Interviewer: A binder at this site on an N-acetyltransferase from Bacillota has to cover greasy side chains without stranding the charged and polar groups among them, across both strands and helices. Our candidate is a nanobody, numbered sequentially along its chain rather than by an antibody scheme.

The target is: MRELYGNERFEERIAKLVKNVSISLIARNDDGLIVGVLFGLTDFCYWLYITDLGVDRDYERQGIATKLMKTAHELAGGEKNIAVYLIANENAEAFYEKLGMVKSNDVMQYNHIEWTGWTVK

The starting nanobody is: EVQLVESGGGLVQPGGSLTLSCAASGSISSLLAVAWYRQAPGKKRELVAGILSSGKTFYMDSVKGRFTISRDNAKNSVYLQMNSLRAEDTAVYYCAAFKLGGSGFDRYWGQGTLVTVSS

Predicted complex (target, then binder):
């Protein structure tokens, strides 16, 4: 998720996400502007699935995504206890590998949804 | 660079209540999260409860239903209301702030406040 603005259906979905996810982090700059978000699902025992991670394009390469991920991981139970999973778009794979994540070939999906490119902006 | 000061600890009997406070040196509305941890003698520091930048709260099972975390942005403070206290809640309680910013550590600790639950 790269863009957080300008979509009425998107705002309704964000409100539902915040209500239902376990972890919802909003990063703000010193002026209060939202510069990054992370949503995740965790059982606080074994798993953290990051459903959304987005950083404002003007604030990329400042460690925001890394800090959000590390914060979510720690709040879920820490790296000694919690496995983290996510679905990376192709453009983000190198970023996650730099953080020490590895691709897994044991993930199964059942996906009949036609996703649009708007989530890849 | 965030300074945190906990207060409100003390001696209380089983079944009693305490409110812990965590006062921050800066605006807590810019933090990613504030969480309470505790460390009992001889044990590792463990997460207890947190309040996220979205306003959502979460609790570990050992305290769910008994502890309530809240925040007051105007006072730059986070609170932990502890009810129905048990002997196993005896610990030093620490607040931790998670801040977006520079390189290095992204979590800041207070000095801790001691809670003793004993008859």
């Amino acid at each position: 998720m790269r863009e957080l603005y300008g979509n009425e259906r998107f705002e309704e979905r964000i409100a539902k996400l915040v209500k239902n996810v376990s972890i919802s982090l909003i990063a703000r700059n010193d002026d209060g502007l939202i510069v990054g978000v992370l949503f995740g699902l965790t059982d606080f025992c074994y798993w953290l699935y990051i459903t959304d991670l987005g950083v404002d394009r003007d604030y990329e390469r400042q460690g925001i995504a890394t800090k959000l991920m590390k914060t979510a991981h720690e709040l879920a139970g820490g790296e000694k206890n919690i496995a983290v999973y996510l679905i990376a778009n192709e453009n983000a794979e190198a970023f996650y590998e730099k953080l020490g994540m590895v691709k897994s070939n044991d993930v199964m999906q059942y996906n009949h949804i036609e996703w649009t490119g708007w989530t890849v902006k | 660079e965030v300074q945190l000061v906990e207060s409100g600890g003390g001696l209380v009997q089983p079944g009693g209540s305490l409110t812990l406070s965590c006062a921050a040196s800066g605006s807590i509305s810019s933090l990613l999260a504030v969480a309470w941890y505790r460390q009992a003698p001889g044990k590792k520091r463990e997460l207890v409860a947190g309040i996220l930048s979205s306003g959502k709260t979460f609790y570990m099972d050992s305290v769910k239903g008994r502890f309530t975390i809240s925040r007051d942005n105007a006072k730059n403070s986070v609170y932990l209301q502890m009810n129905s206290l048990r002997a196993e809640d005896t610990a030093v309680y620490y607040c931790a702030a998670f801040k977006l910013g520079g390189s290095g550590f992204d979590r800041y600790w207070g000095q801790g406040t001691l809670v003793t639950v004993s008859s």

How do they meet?

Designer: All structures and outcomes here come from a computer's prediction and rating of the interface, with nothing measured. The binder's CDR2 loop hydrogen-bonds along the target's strand around S24, CDR1 lies between strand and helix, and CDR3 follows that helix from I64 to L75. Framework residues also reach the target's F44, E74 and L75. Each round is compared with the reference, the best design so far.

Interviewer: What does the binder mutation L32Y do?

Designer: It is computed to be strongly unfavorable. L32, in CDR1, nestles among the target's A27, L68 and T71. The variant has no reliable predicted placement, so I can only infer that a space suited to leucine cannot take a larger ring with a polar tip.

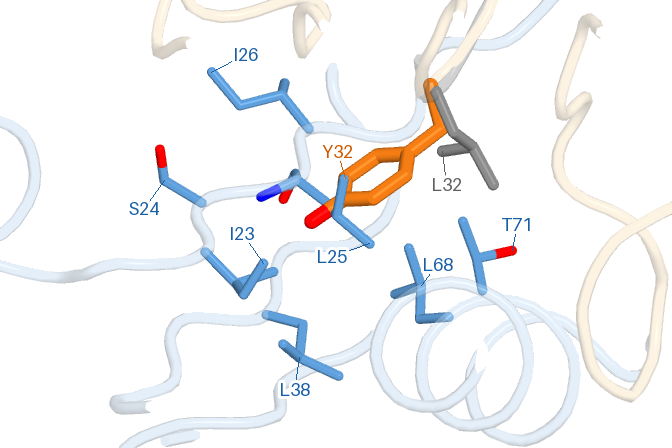
L32Y is overlaid on the earlier pose, with the old side chain gray, the new one orange and target residues, including L25, L68 and T71, blue. Throughout, dashed lines are the polar contacts of just the one model drawn; only those that persist from model to model count as bonds in the text.

Interviewer: And the same exchange in CDR3, L100Y?

Designer: It underperforms badly in silico. The binder's L100 rests against the target's A27, I64 and K67, whereas the tyrosine variant cannot be placed with confidence. Leucine can match the hydrocarbon parts of those residues, including lysine's stem, and tyrosine may be too bulky.

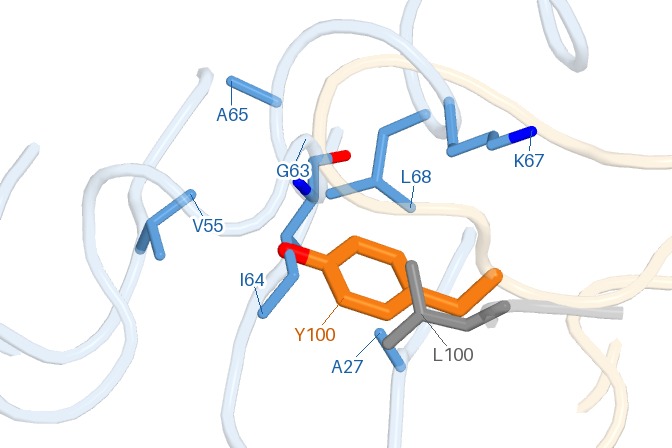
L100Y is overlaid on the earlier pose near the target's A27, I64 and K67.

Interviewer: What about F58R together with D106N?

Designer: The pair is computed to be highly unfavorable. F58, in CDR2, covers the target's F44 and L75, while D106, in CDR3, only grazes its K67. No dependable arrangement emerges afterward. Putting a charge on a hydrophobic patch is a plausible cost, but this round cannot separate the mutations.

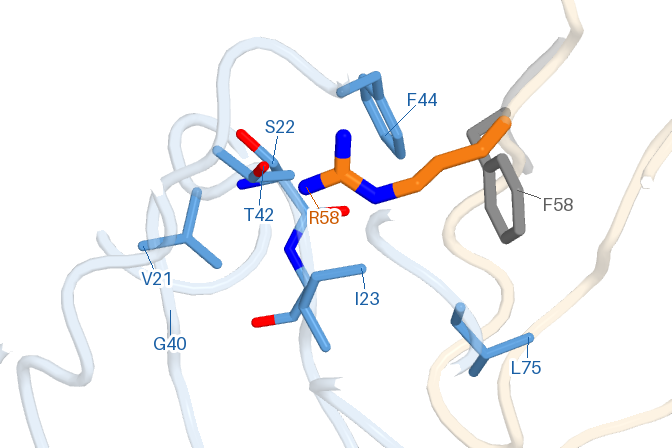
F58R is superimposed on the earlier pose beside the target's I23, F44 and L75.

Interviewer: How does S54Y fare?

Designer: In silico it falls far below the reference. The binder's S54, in CDR2, hydrogen-bonds to the backbone and side chain of the target's S24. Tyrosine carries its hydroxyl much farther out and probably cannot reproduce that close fit, though the variant's geometry is too uncertain to tell.

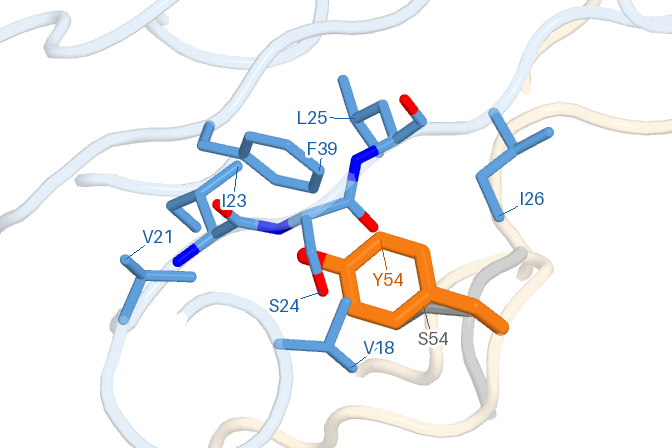
S54Y is laid onto the earlier pose near the target's V18, S24 and I26.

Interviewer: What happens with L52D and G104S?

Designer: Together they outperform the reference in silico, and both are carried forward. In CDR2, L52 lies against the target's I23, S24 and L25; aspartate keeps only the S24 contact but adds a hydrogen bond to its backbone. In CDR3, position 104 trades a backbone hydrogen bond to the target's K67 for a faint touch on K70.

Elsewhere, the binder's S53 and F58 gain contact with the target's L25 and I23 respectively, while the binder's S54 loses its hold on S24 and R107 its close packing with the target's E74. Satisfying the strand's backbone may outweigh those losses, but neither mutation can take the credit alone.

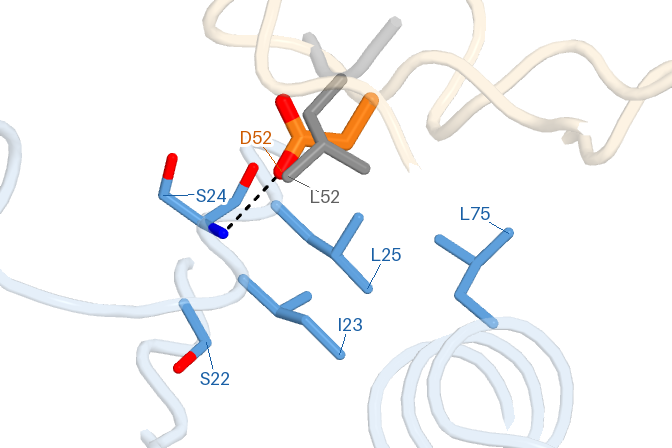
L52D is shown with the target's S22, I23, S24, L25 and L75.

Interviewer: Suppose S54Y is now paired with G101E?

Designer: That is computed to be unfavorable. In this reference the binder's S54 only brushes the target's S24, and tyrosine spreads over V18, S24 and I26. In CDR3, E101 keeps glycine's backbone hydrogen bond to the target's K67 but brings a negative charge near its D30. Repulsion could contribute, as could the tyrosine, despite its wider contact.

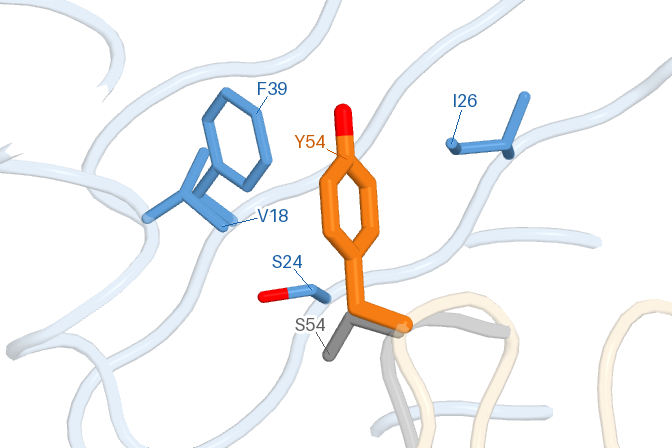
S54Y appears with the target's V18, S24, I26 and F39.

Interviewer: And S54E with F58E?

Designer: This variant underperforms by a wide margin in silico, leaving no trustworthy geometry. The binder's S54 has little contact to lose, but its F58 sits against the target's I23, F44 and L75. Burying a carboxylate there would probably cost its hydration with little in return, although either glutamate could be responsible.

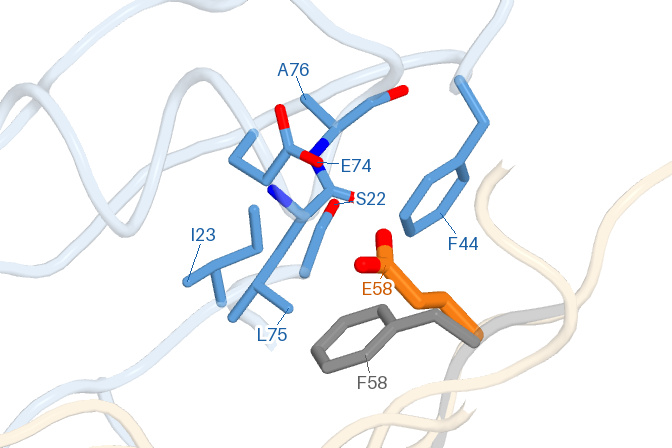
F58E is overlaid on the earlier pose by the target's I23, F44 and L75.

Interviewer: What does L31S do in CDR1?

Designer: Its computed effect is severely unfavorable. The binder's L31 merely skims the target's I26, yet the serine variant has no credible placement. The contacts do not explain this; perhaps leucine helps shape the loop.

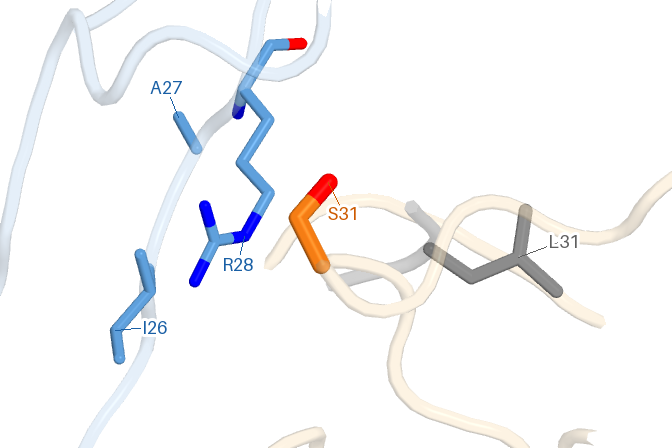
L31S is superimposed on the earlier pose near the target's I26, A27 and R28.

Interviewer: How about A33N, in the same loop?

Designer: It also underperforms heavily in silico. The binder's A33 sets its methyl group against the target's L75, and with asparagine the complex becomes uncertain. I suspect a larger, polar side chain fits poorly against that leucine.

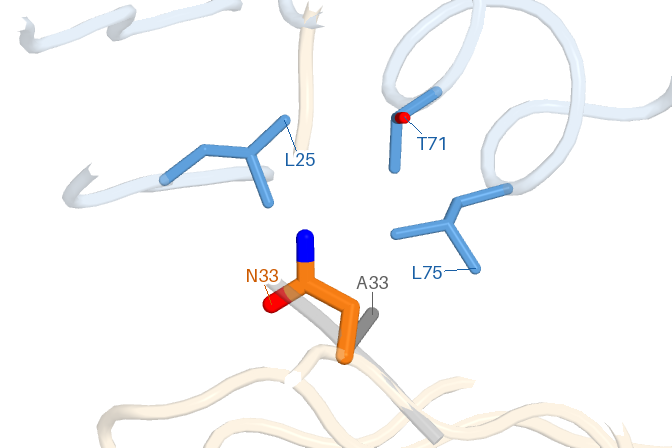
A33N is laid onto the earlier pose beside the target's L25, T71 and L75.

Interviewer: What comes of S54N with S104G?

Designer: The combination is computed to be unfavorable. The binder's N54 turns a marginal contact with the target's S24 into a close, hydrogen-bonded one, and the binder's D52 gains a bond to S24 too. However, position 104 goes from grazing the target's K70 to no consistent contact, and the binder's G101 loses its backbone bond to the target's K67. Glycine may loosen CDR3, or asparagine may fit less well than its contacts suggest.

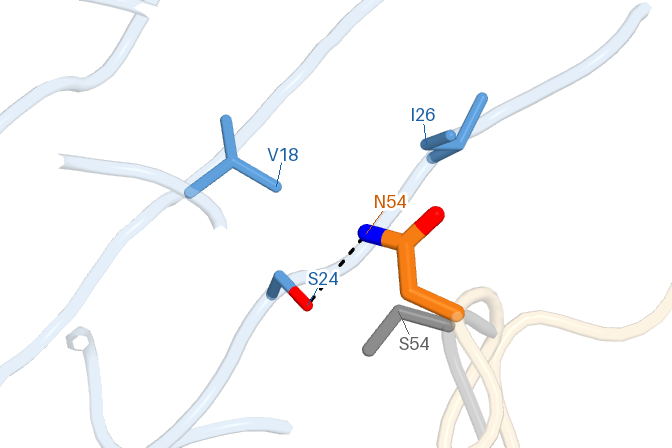
S54N is shown beside the target's V18, S24 and I26.

Interviewer: And K99P, in CDR3?

Designer: It is roughly neutral in silico, so the reference keeps K99. Either residue makes only glancing contact with the target's K67. The backbone bond to that lysine passes from the binder's G101 to F105, and the binder's S54 settles against the target's S24 while S53 loses packing with the target's L25 and I26. These changes may cancel out.

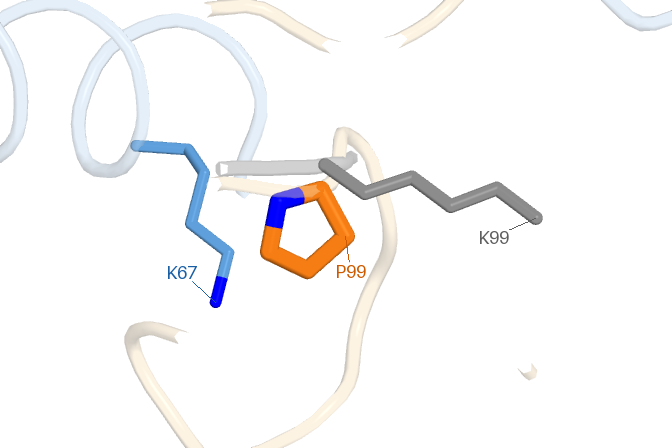
K99P appears next to the target's K67.

Interviewer: What about F58I?

Designer: This mutation is computed to be favorable and joins the reference. Isoleucine keeps phenylalanine's contacts with the target's F44 and L75 and gives up I23. Unlike arginine or glutamate, it keeps the position hydrophobic, and its smaller shape may sit more comfortably. The contacts alone do not account for the gain.

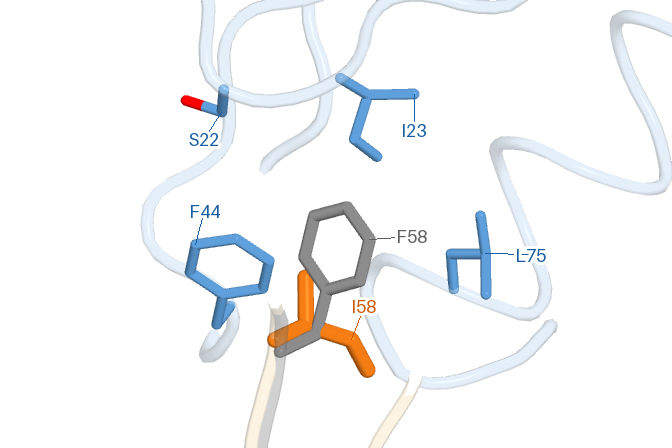
F58I is shown with the target's S22, I23, F44 and L75.

Interviewer: How does D52Q compare?

Designer: It outperforms the reference in silico and is kept. Where aspartate engages only the target's S24, glutamine hydrogen-bonds to the backbone of S22 and S24 and lies against I23, L25 and L75. Its longer, neutral side chain can both donate and accept hydrogen bonds, which seems to suit a strand flanked by hydrophobic groups. The binder's S54 also regains its bond to the S24 backbone and F98 meets the target's L75, although the binder's S53 and K56 lose some packing.

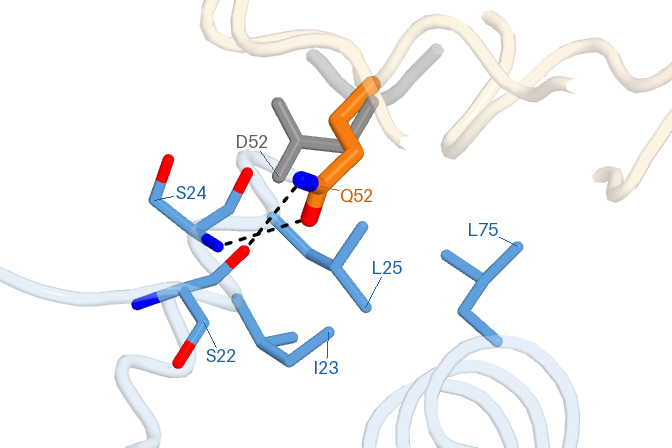
D52Q appears among the target's S22, I23, S24, L25 and L75.

Interviewer: And Q52H at that position?

Designer: The computed result is very unfavorable. Glutamine's bonds to the target's S22 and S24 give way to a complex too uncertain to interpret. Histidine can also donate and accept, but its rigid ring probably cannot offer the same reach and angles.

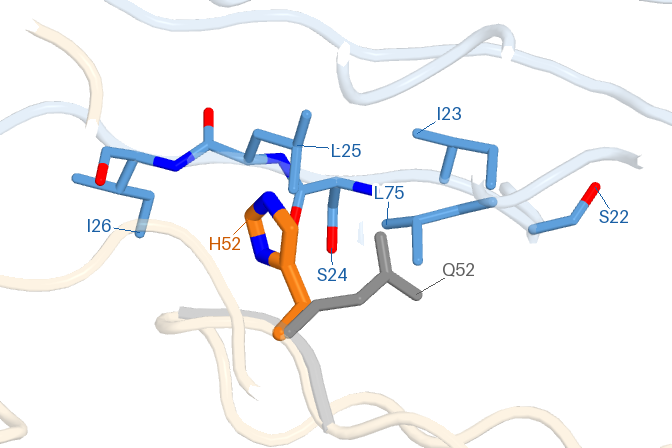
Q52H is overlaid on the earlier pose near the target's S22, S24, L25 and L75.

Interviewer: What does A33P do?

Designer: It underperforms sharply in silico, and the binder shifts on the target. Its A33 now lightly touches the target's L25 and L75, whereas proline presses on L25. New contacts appear, including a salt bridge from the binder's K99 to the target's D30, but the binder's L32 comes away from the target's A27, K67 and L68. Proline's constrained backbone may pull that neighboring leucine out of place.

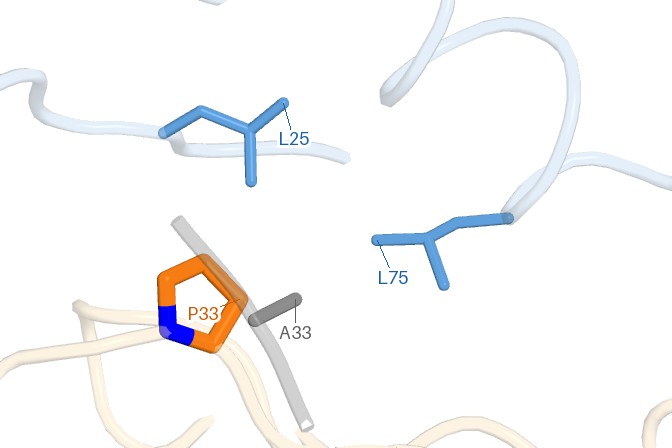
A33P is shown beside the target's L25 and L75.

Interviewer: How about G102D?

Designer: It makes essentially no computed difference, and glycine stays. In this reference, that CDR3 position has no lasting contact with the target, and aspartate adds none, so the charge presumably remains in water.

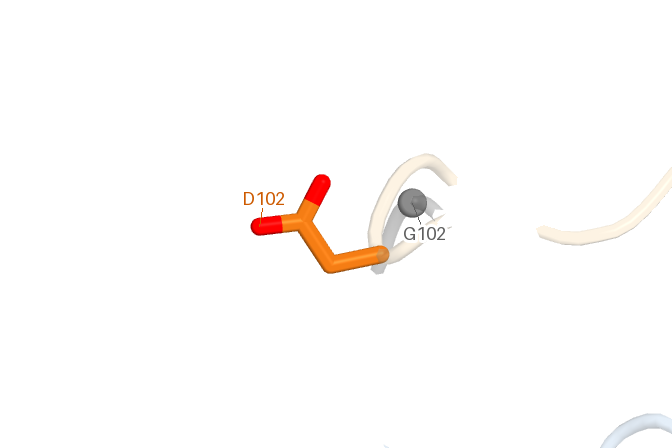
G102D is shown with no target residue close enough to draw.

Interviewer: And S54V?

Designer: Valine is computed to be unfavorable. It touches the target's S24 and I26 but lacks serine's hydrogen bonds to S24, and the binder's L32 loses contact with the target's K67 and L68. Added hydrophobic contact apparently does not replace the fit of a small hydroxyl-bearing side chain.

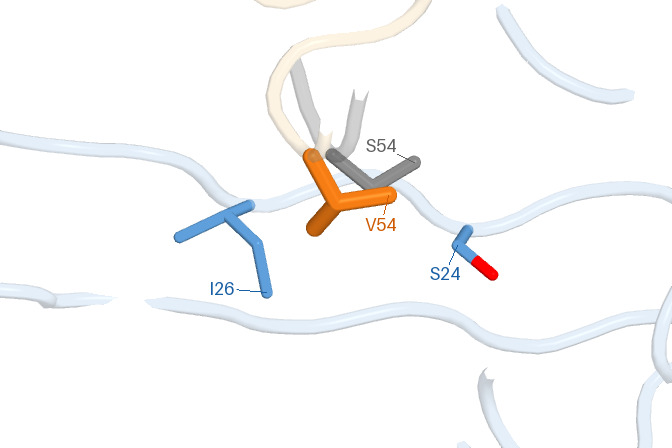
S54V appears with the target's S24 and I26.

Interviewer: Which design ranks highest overall?

Designer: The one carrying L52Q, F58I and G104S relative to the start. It far outperforms the start in silico, though its interface is predicted with only moderate confidence.

Its sequence is: EVQLVESGGGLVQPGGSLTLSCAASGSISSLLAVAWYRQAPGKKRELVAGIQSSGKTIYMDSVKGRFTISRDNAKNSVYLQMNSLRAEDTAVYYCAAFKLGGSSFDRYWGQGTLVTVSS

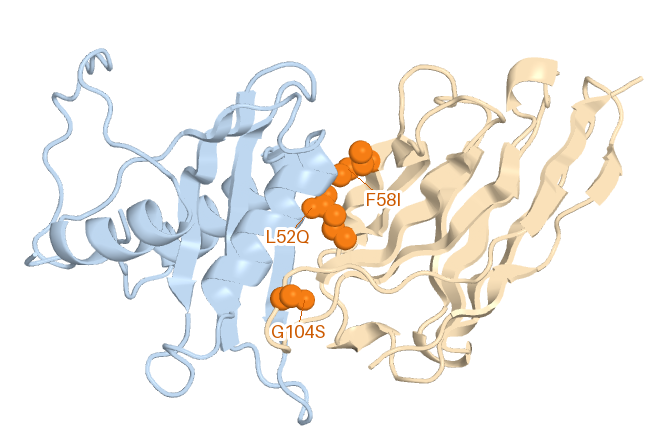
The whole complex shows the target in pale blue and the binder in pale orange, with the side chains from L52Q, F58I and G104S as orange spheres.

Interviewer: What does this target want from a binder?

Designer: The predictions favor hydrogen bonds along the target's strand, surrounded by well-fitted hydrophobic contacts. In the binder, that means a flexible amide at 52 and a small serine at 54, with S53 and K56 also bonding to the target's backbone. Aliphatic side chains suit binder positions 32, 58 and 100. On the helix, the binder's F98 covers the target's T71 and L75, while Y37 and R107 engage the target's E74, though no round tests those binder residues.

The predictions also favor keeping the binder's L31 and A33, however slight their contacts look. They argue against tyrosine at 32 or 100, histidine at 52, larger residues at 54 and, less certainly because those mutations come in pairs, a charge at 58.